Interviewer: The target is effector-associated constant component EACC1, from Streptomyces.

Target sequence: MGEVEGLGEGMRIRIETTADEGQGALSDLYKWLRLDADVRRQATMEMVPCGKPGVTMGTVEVIDMFLSQGFSALNLAMSYAAWRAARPAAPPITITVTATGQPLTVDDASQETIRRIVEALQAASAADQAERQVEAGDEAGTSP

Starting minibinder sequence: DYIIEKEVIIEDEKGNKVKFRLTAMYNKDHILLKFNNGNDVIGFFYKDGKLTMFLDKNPSKDFKKMVDKILKEAKKEIKYIEKLKKQ

Computed backbone of the complex, before any changes:
Amino acid sequence: MGEVEGLGEGMRIRIETTADEGQGALSDLYKWLRLDADVRRQATMEMVPCGKPGVTMGTVEVIDMFLSQGFSALNLAMSYAAWRAARPAAPPITITVTATGQPLTVDDASQETIRRIVEALQAASAADQAERQVEAGDEAGTSP
Amino acid sequence: DYIIEKEVIIEDEKGNKVKFRLTAMYNKDHILLKFNNGNDVIGFFYKDGKLTMFLDKNPSKDFKKMVDKILKEAKKEIKYIEKLKKQ
């Protein structure tokens, strides 16, 4: 029934902190990202409780973010870097792409960190595209 | 932290005028710039005299041709912002 399955709807990520003191910083990052016009145009986001199955100590929240198809990873990376530069003492932040589960932990506003964020998100997007091609490419032969 | 947003117009190799939204985000430690034309984004990070450029992984062919011109505009904006940071 879902004829729209396989359409590129975007990419889901979580942004979280592992430090107990980091919840205030994470909330502040959330407010910042919501104010960034480039981010808001291509993403939706919420603060949600940690909902991992089997976790009974879910007293923390994460930023659950959905990046629309065509979202530039660089916009998110630059917005993070701007936020981080003003808050160099804030605890590390971990970005996890939901589809791959691969975490990236960052703690500064360096050019290396900007590059790492962009590469992680772009790699996840590329891997998702490759998986969809395998499923869809053999469906019905060719129709030019 | 300070944010400057403005439009800049940059000519491509064929003389076409391409409009970019320039977003500058800076504090006393660094300057971040984004140039966004709706389809492609290029970022710049400037700290301690070092400038690093960031591209999305597969920019359009037309966008790649504009990179040197966008870089010149970025350097101009950085000099302007550096003056603002001093007073």
């Amino acid at each position: 029934m879902g004829e729209v399955e396989g359409l590129g709807e975007g990419m889901r990520i979580r942004i979280e902190t592992t430090a107990d003191e980091g919840q205030g910083a994470l909330s502040d990052l959330y407010k910042w990202l919501r104010l960034d016009a480039d981010v808001r145009r291509q993403a939706t986001m919420e603060m949600v409780p940690c909902g991992k199955p089997g976790v009974t100590m879910g007293t923390v929240e994460v930023i659950d973010m959905f990046l629309s198809q065509g979202f530039s990873a660089l916009n998110l990376a630059m917005s993070y870097a701007a936020w981080r530069a003003a808050r160099p003492a804030a605890p590390p932040i971990t970005i996890t792409v939901t589809a791959t589960g691969q975490p990236l932990t960052v703690d500064d506003a360096s050019q290396e960190t900007i590059r790492r964020i962009v590469e992680a998100l772009q790699a996840a997007s590329a891997a998702d595209q490759a998986e969809r091609q395998v499923e869809a490419g053999d469906e019905a032969g060719t129709s030019p | 932290d300070y944010i400057i947003e403005k439009e800049v117009i940059i000519e491509d190799e064929k003389g076409n005028k391409v409009k970019f939204r320039l977003t500058a985000m800076y504090n006393k430690d660094h300057i971040l710039l984004k140039f966004n034309n709706g389809n492609d984004v290029i970022g710049f990070f400037y700290k301690d005299g070092k400038l690093t450029m960031f591209l999305d992984k597969n920019p359009s062919k037309d966008f790649k041709k504009m990179v040197d011109k966008i870089l010149k505009e970025a350097k101009k904006e950085i000099k302007y912002i550096e003056k603002l940071k001093k007073q």

Designer: Every structure and outcome here reflects a computed view of the interface, not a laboratory measurement.

Interviewer: In the first trial, do the binder mutations L55A and K57G disrupt association with the target?

Designer: No, predicted association is essentially unaffected. Binder position 55 only grazes the target's Leu74, as leucine or alanine. Binder Lys57 rests against target Gln122, and glycine gives up most of that contact, while binder Asp56 gains packing against target Leu74. Neither original loop side chain seems essential. The starting design remains the incumbent.

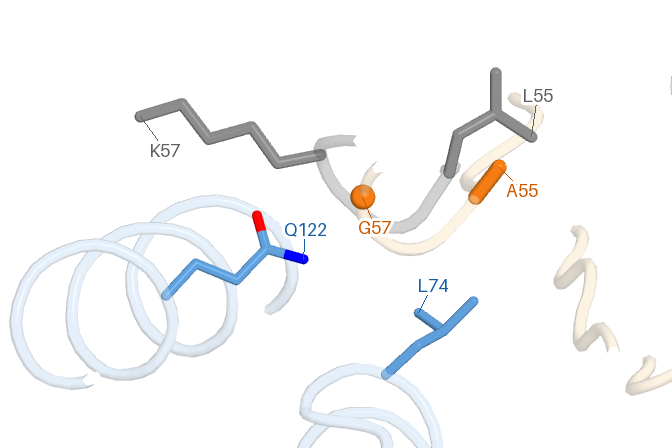
L55A and K57G beside target Leu74 and Gln122, with old side chains gray, new ones orange and target residues blue. In every panel, a dashed line is a polar contact in that particular model; some don't hold up in repeat predictions, and the text doesn't count them.

Interviewer: Would you expect L32R with D56I to destabilise the complex?

Designer: Yes, it is predicted to be destabilised, so both are dropped. Binder Leu32 lies against the target's Met78, Ala81 and Ala82, and binder Asp56 hydrogen-bonds to target Ser72 and Gln122. The variant cannot be placed reliably. Putting a charge on a nonpolar patch could hurt, as could removing those hydrogen bonds.

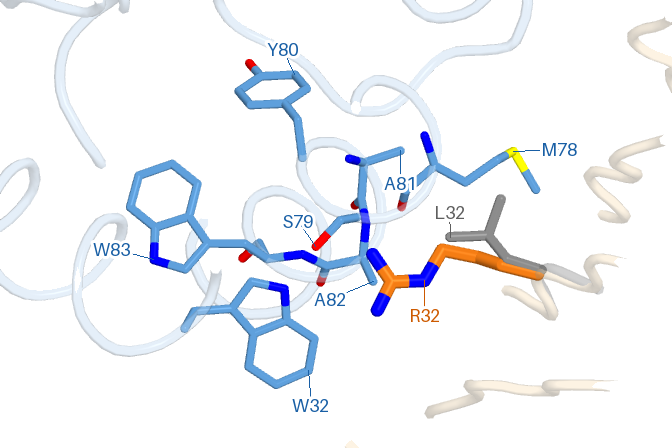
L32R laid onto the earlier design's pose, near target residues including Met78, Ala81 and Ala82.

Interviewer: How would F54W change the interaction?

Designer: It would weaken it, according to the prediction, and the incumbent stays. Binder Phe54 sits among the target's Leu74, Gln111 and Ile114. With tryptophan, no dependable bound arrangement emerges, so I can only infer that the larger ring is too bulky for this spot.

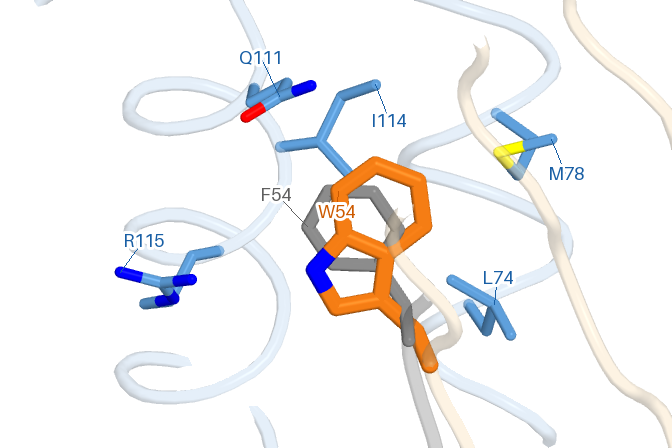
F54W among target Leu74, Met78, Gln111, Ile114 and Arg115.

Interviewer: Relative to the incumbent, would M25Y with N36Q raise or lower binding?

Designer: Raise it, and by a large predicted margin. Binder Met25 contacts target Ala82. Tyrosine keeps that contact, adds packing against target Trp32 and hydrogen-bonds to target Asp36, which suits an aromatic ring with a polar tip. Binder Asn36 only skims target Asp38 and Asn75, whereas the longer glutamine hydrogen-bonds to that Asn75. Binder Lys34 loses its salt bridge to target Asp36, apparently an affordable price. Either mutation or both could supply the gain, and both enter the new incumbent.

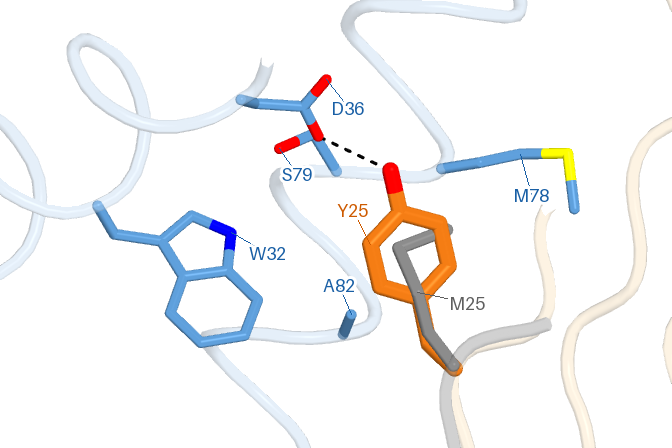
M25Y with target Trp32, Asp36, Met78, Ser79 and Ala82.

Interviewer: Does L32F with N58M weaken or strengthen the binder's grip?

Designer: It weakens the modelled grip, so neither is kept. Binder Phe32 retains leucine's contacts with target Met78, Ala81 and Ala82 and adds Ala85. Binder position 58 has no lasting contact either way. Other contacts appear, including a salt bridge from binder Asp1 to target Arg87, but binder Phe54 loses its packing against target Arg115. The bigger ring may shift how the binder sits, though the added contacts leave the decline hard to explain.

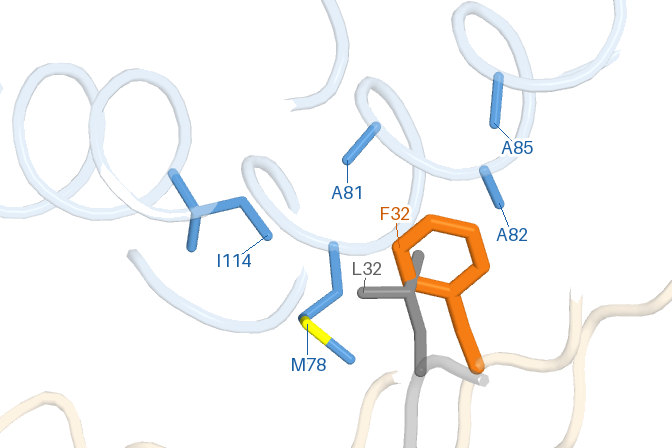
L32F with target Met78, Ala81, Ala82, Ala85 and Ile114.

Interviewer: What is your verdict on F54L with L55F: a help, a hindrance or neither?

Designer: A help to predicted binding, and the pair joins the incumbent. Binder Leu54 keeps phenylalanine's contacts with target Leu74, Ile114 and Arg115 but loses Gln111. Binder position 55, previously without a steady contact, now brushes target Leu74 and Val118. Binder Asp56 gains packing against target Leu74 and a hydrogen bond from its backbone to target Gln122, while binder Thr23 bonds to target Asp38. The loop may settle better, but this trial cannot separate the two mutations.

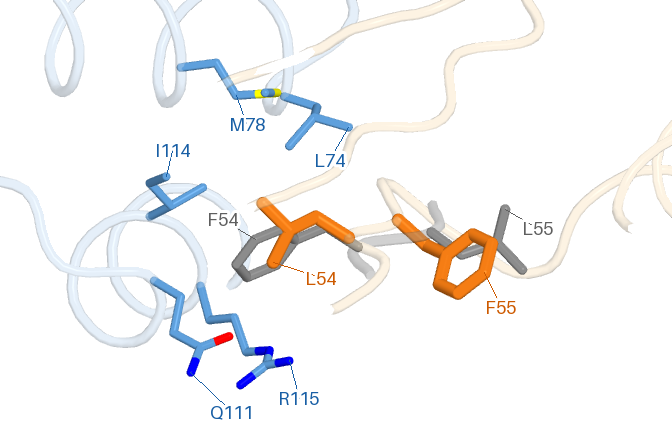
F54L and L55F with target Leu74, Met78, Gln111, Ile114 and Arg115.

Interviewer: Do T23R and I78K disrupt association?

Designer: Yes, association is predicted to suffer, and the incumbent stands. Binder position 23 trades threonine's hydrogen bond to target Asp38 for arginine's packing and salt bridge with target Asp36. That looks chemically reasonable, so the contacts do not explain the loss. Binder position 78 has no steady target contact in either form, though lysine there might unsettle the binder's own helix.

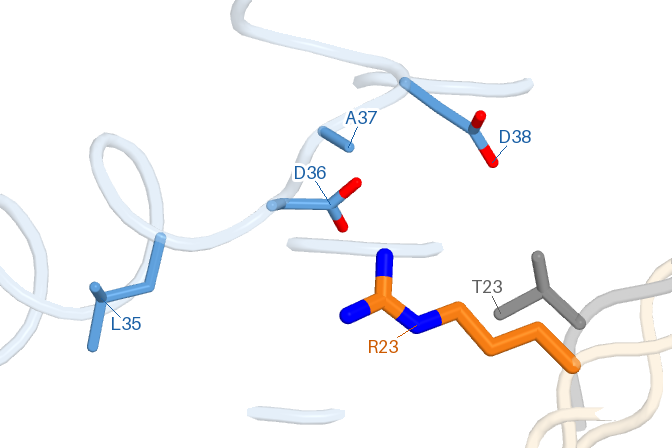
T23R beside target Leu35, Asp36, Ala37 and Asp38.

Interviewer: Would you expect Y25W with K34F to destabilise the complex?

Designer: Yes, the predicted destabilisation is severe, and both are discarded. The variant has no trustworthy placement. Tryptophan lacks the hydroxyl that binder Tyr25 can offer target Asp36. Phenylalanine cannot replace binder Lys34's salt bridge to target Asp38 or its hydrogen bond to target Asn75. Depriving this acidic region of polar partners is a plausible cause.

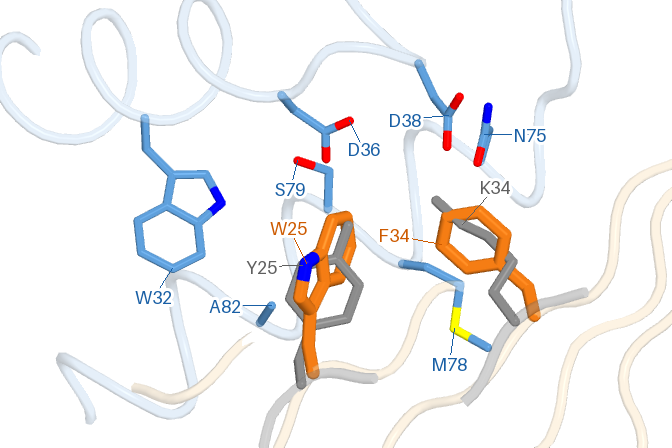
Y25W and K34F near target residues including Trp32, Asp36, Asp38 and Asn75.

Interviewer: How would K34R with G43M change the interaction?

Designer: It would weaken it greatly in the prediction, so neither carries forward. Arginine keeps binder Lys34's charge, but its broader tip may fit poorly between target Asp38, Asn75 and Met78. Binder Gly43 lightly touches target Leu74 and Met78, so there may be no room for methionine. With no reliable bound structure, either could be responsible.

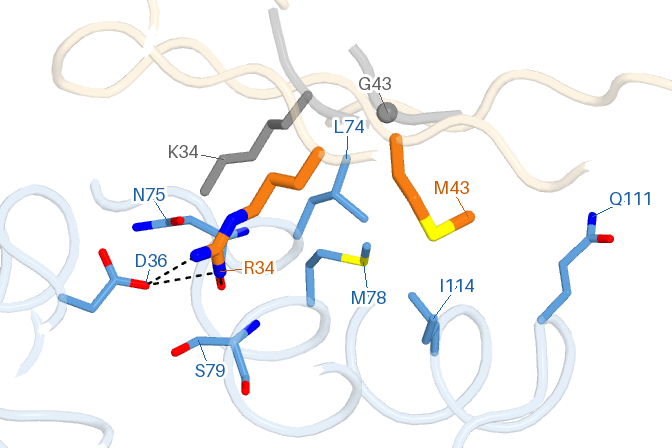
K34R and G43M near target residues including Asp36, Leu74, Asn75 and Met78.

Interviewer: Would D56P raise or lower binding relative to the incumbent?

Designer: Lower it sharply, by the prediction, so aspartate stays. Binder Asp56 nestles against target Ser72 and Leu74, hydrogen-bonding to the serine and to the leucine's backbone, while its own backbone bonds to target Gln122. The proline variant cannot be positioned with confidence. Proline removes both the carboxylate and the backbone amide hydrogen and restricts the loop's shape, which probably dismantles this network.

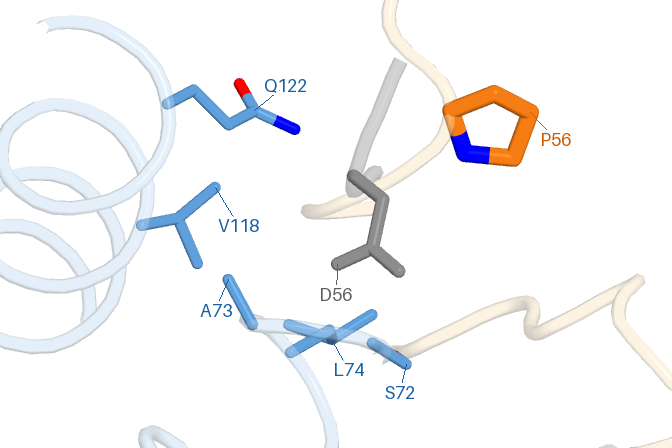
D56P laid onto the earlier design's pose, with target Ser72, Ala73, Leu74, Val118 and Gln122.

Interviewer: Does N39M with F45I weaken or strengthen the grip?

Designer: Neither, the computed grip is essentially unchanged, and the incumbent holds. Binder position 39 loses a faint contact with target Gly70. Binder Ile45 keeps phenylalanine's packing against target Gln111 and Ile114 but loses Ser110, and binder Asn27 gains a hydrogen bond to the backbone of target Ala85. A smaller hydrophobic residue seems adequate at 45.

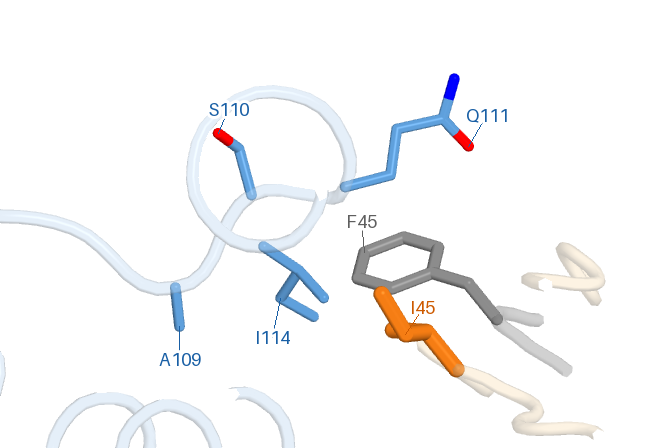
F45I with target Ala109, Ser110, Gln111 and Ile114.

Interviewer: Is H30M a help, a hindrance or neither?

Designer: A help, as modelled, and it becomes part of the incumbent. Binder His30 hardly reaches target Ala85 and Ala109, whereas methionine settles against that Ala85. Binder Asn27 also gains a hydrogen bond to the same alanine's backbone. A flexible, nonpolar chain probably suits this small methyl surface better than a polar ring does.

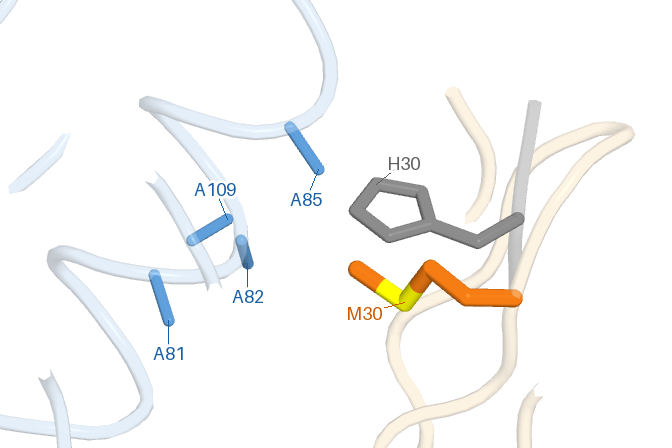
H30M with target Ala81, Ala82, Ala85 and Ala109.

Interviewer: Does T23F disrupt association?

Designer: No, predicted association is about the same, so threonine stays. Binder Thr23 now only grazes target Asp38, while phenylalanine leans on target Ala82. Binder Tyr25 leaves target Trp32 and Asp36 for Ala85 and Ala86, bonding to the latter's backbone, and binder Asn27 loses its bond to target Ala85. The gains and losses appear to cancel.

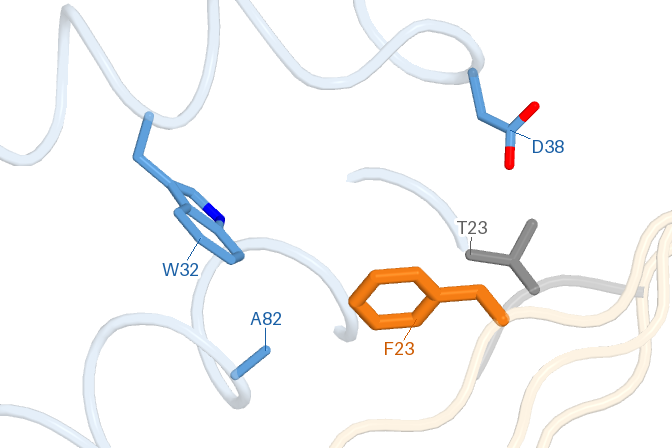
T23F with target Trp32, Asp38 and Ala82.

Interviewer: Would you expect L54F to destabilise the complex?

Designer: No, computed stability stays about level, and the incumbent keeps leucine. Binder Phe54 touches target Leu74, Ile114 and Arg115, as leucine does, and regains Gln111, while binder Lys34 loses packing against target Met78. Since this reversal changes so little, the earlier gain from F54L with L55F may owe more to L55F, although H30M is now present too.

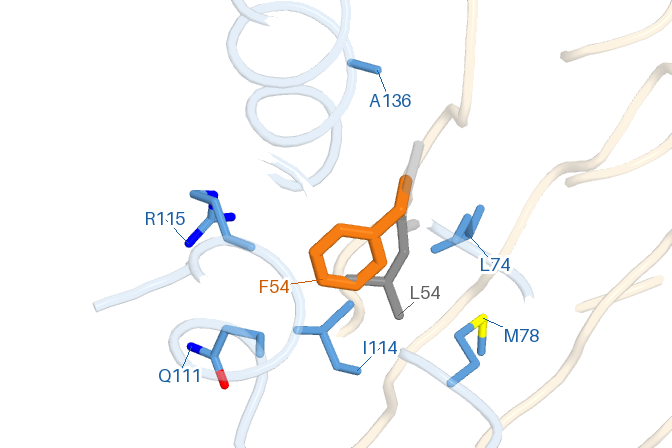
L54F near target residues including Leu74, Gln111, Ile114 and Arg115.

Interviewer: How would L33W change the interaction?

Designer: It would be expected to weaken it, so it is left out. Binder position 33 makes only glancing contact with target Met78 before and after, which does not explain the result. Neighbouring side chains on a strand point in opposite directions, so with binder Leu32 facing the target, tryptophan at 33 may crowd the binder's own core.

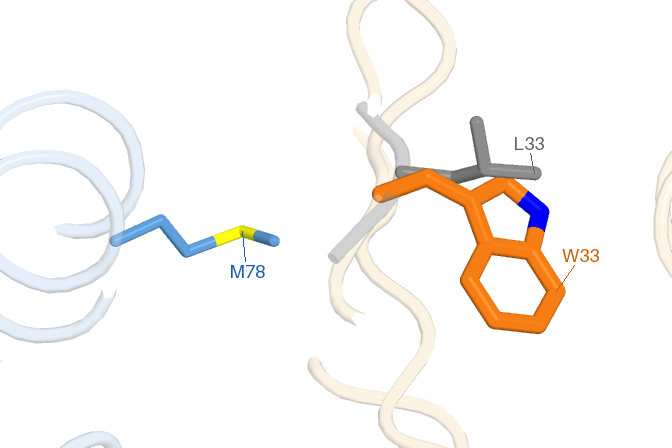
L33W beside target Met78.

Interviewer: Would L32Y with K57R raise or lower binding relative to the incumbent?

Designer: Lower it, with a large predicted drop, and neither is adopted. Binder Tyr32 keeps leucine's contacts with target Met78 and Ala81, but exchanges Ala82 for Ile114 and a hydrogen bond to the backbone of Ala109. Binder Phe45 loses its packing against target Ser110. Binder position 57 merely brushes target Gln122 either way, so I suspect the bulky, polar-tipped ring, though the trial does not isolate it.

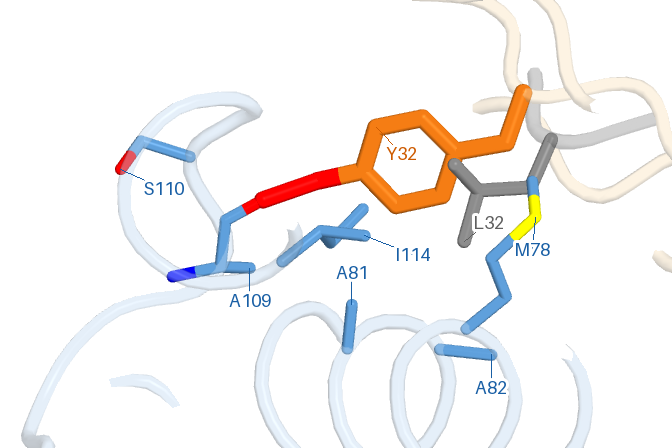
L32Y with target Met78, Ala81, Ala82, Ala109, Ser110 and Ile114.

Interviewer: Which design is best overall?

Designer: The one carrying M25Y, H30M, N36Q, F54L and L55F. Its predicted binding is far better than the starting design's, and its interface is modelled with confidence.

Final sequence: DYIIEKEVIIEDEKGNKVKFRLTAYYNKDMILLKFQNGNDVIGFFYKDGKLTMLFDKNPSKDFKKMVDKILKEAKKEIKYIEKLKKQ

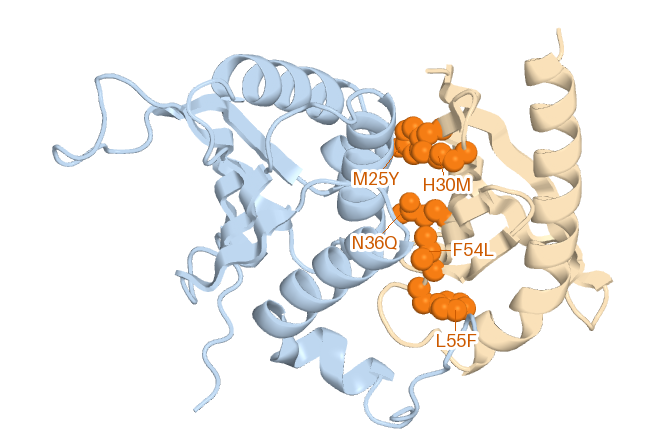
The whole final complex, with the target pale blue, the binder pale orange and side chains that differ from the start as orange spheres.

Interviewer: What does this target want from a binder?

Designer: The predictions favor a sheet that presents moderately sized hydrophobic residues with polar partners alongside. Binder Leu32 covers target Met78, Ala81 and Ala82, and binder Met30 extends that cover to target Ala85. Leucine or phenylalanine at binder position 54 suits target Leu74 and Ile114, while phenylalanine or isoleucine at binder position 45 serves near target Gln111. Phenylalanine at binder position 55 may help despite little direct contact.

For polar contacts, they favor binder Tyr25 against target Trp32 and Asp36, binder Lys34 pairing with target Asp38, binder Gln36 bonding to target Asn75, and binder Asp56 holding target Ser72 and the nearby backbone.

On the binder, they disfavor proline at 56 and tryptophan at 33 or 54. Less certainly, because these mutations come in pairs, they argue against arginine or aromatic rings at 32, replacing Lys34, arginine at 23, tryptophan at 25, methionine at 43 and isoleucine at 56. Added bulk or extra contacts alone do not ensure better predicted binding.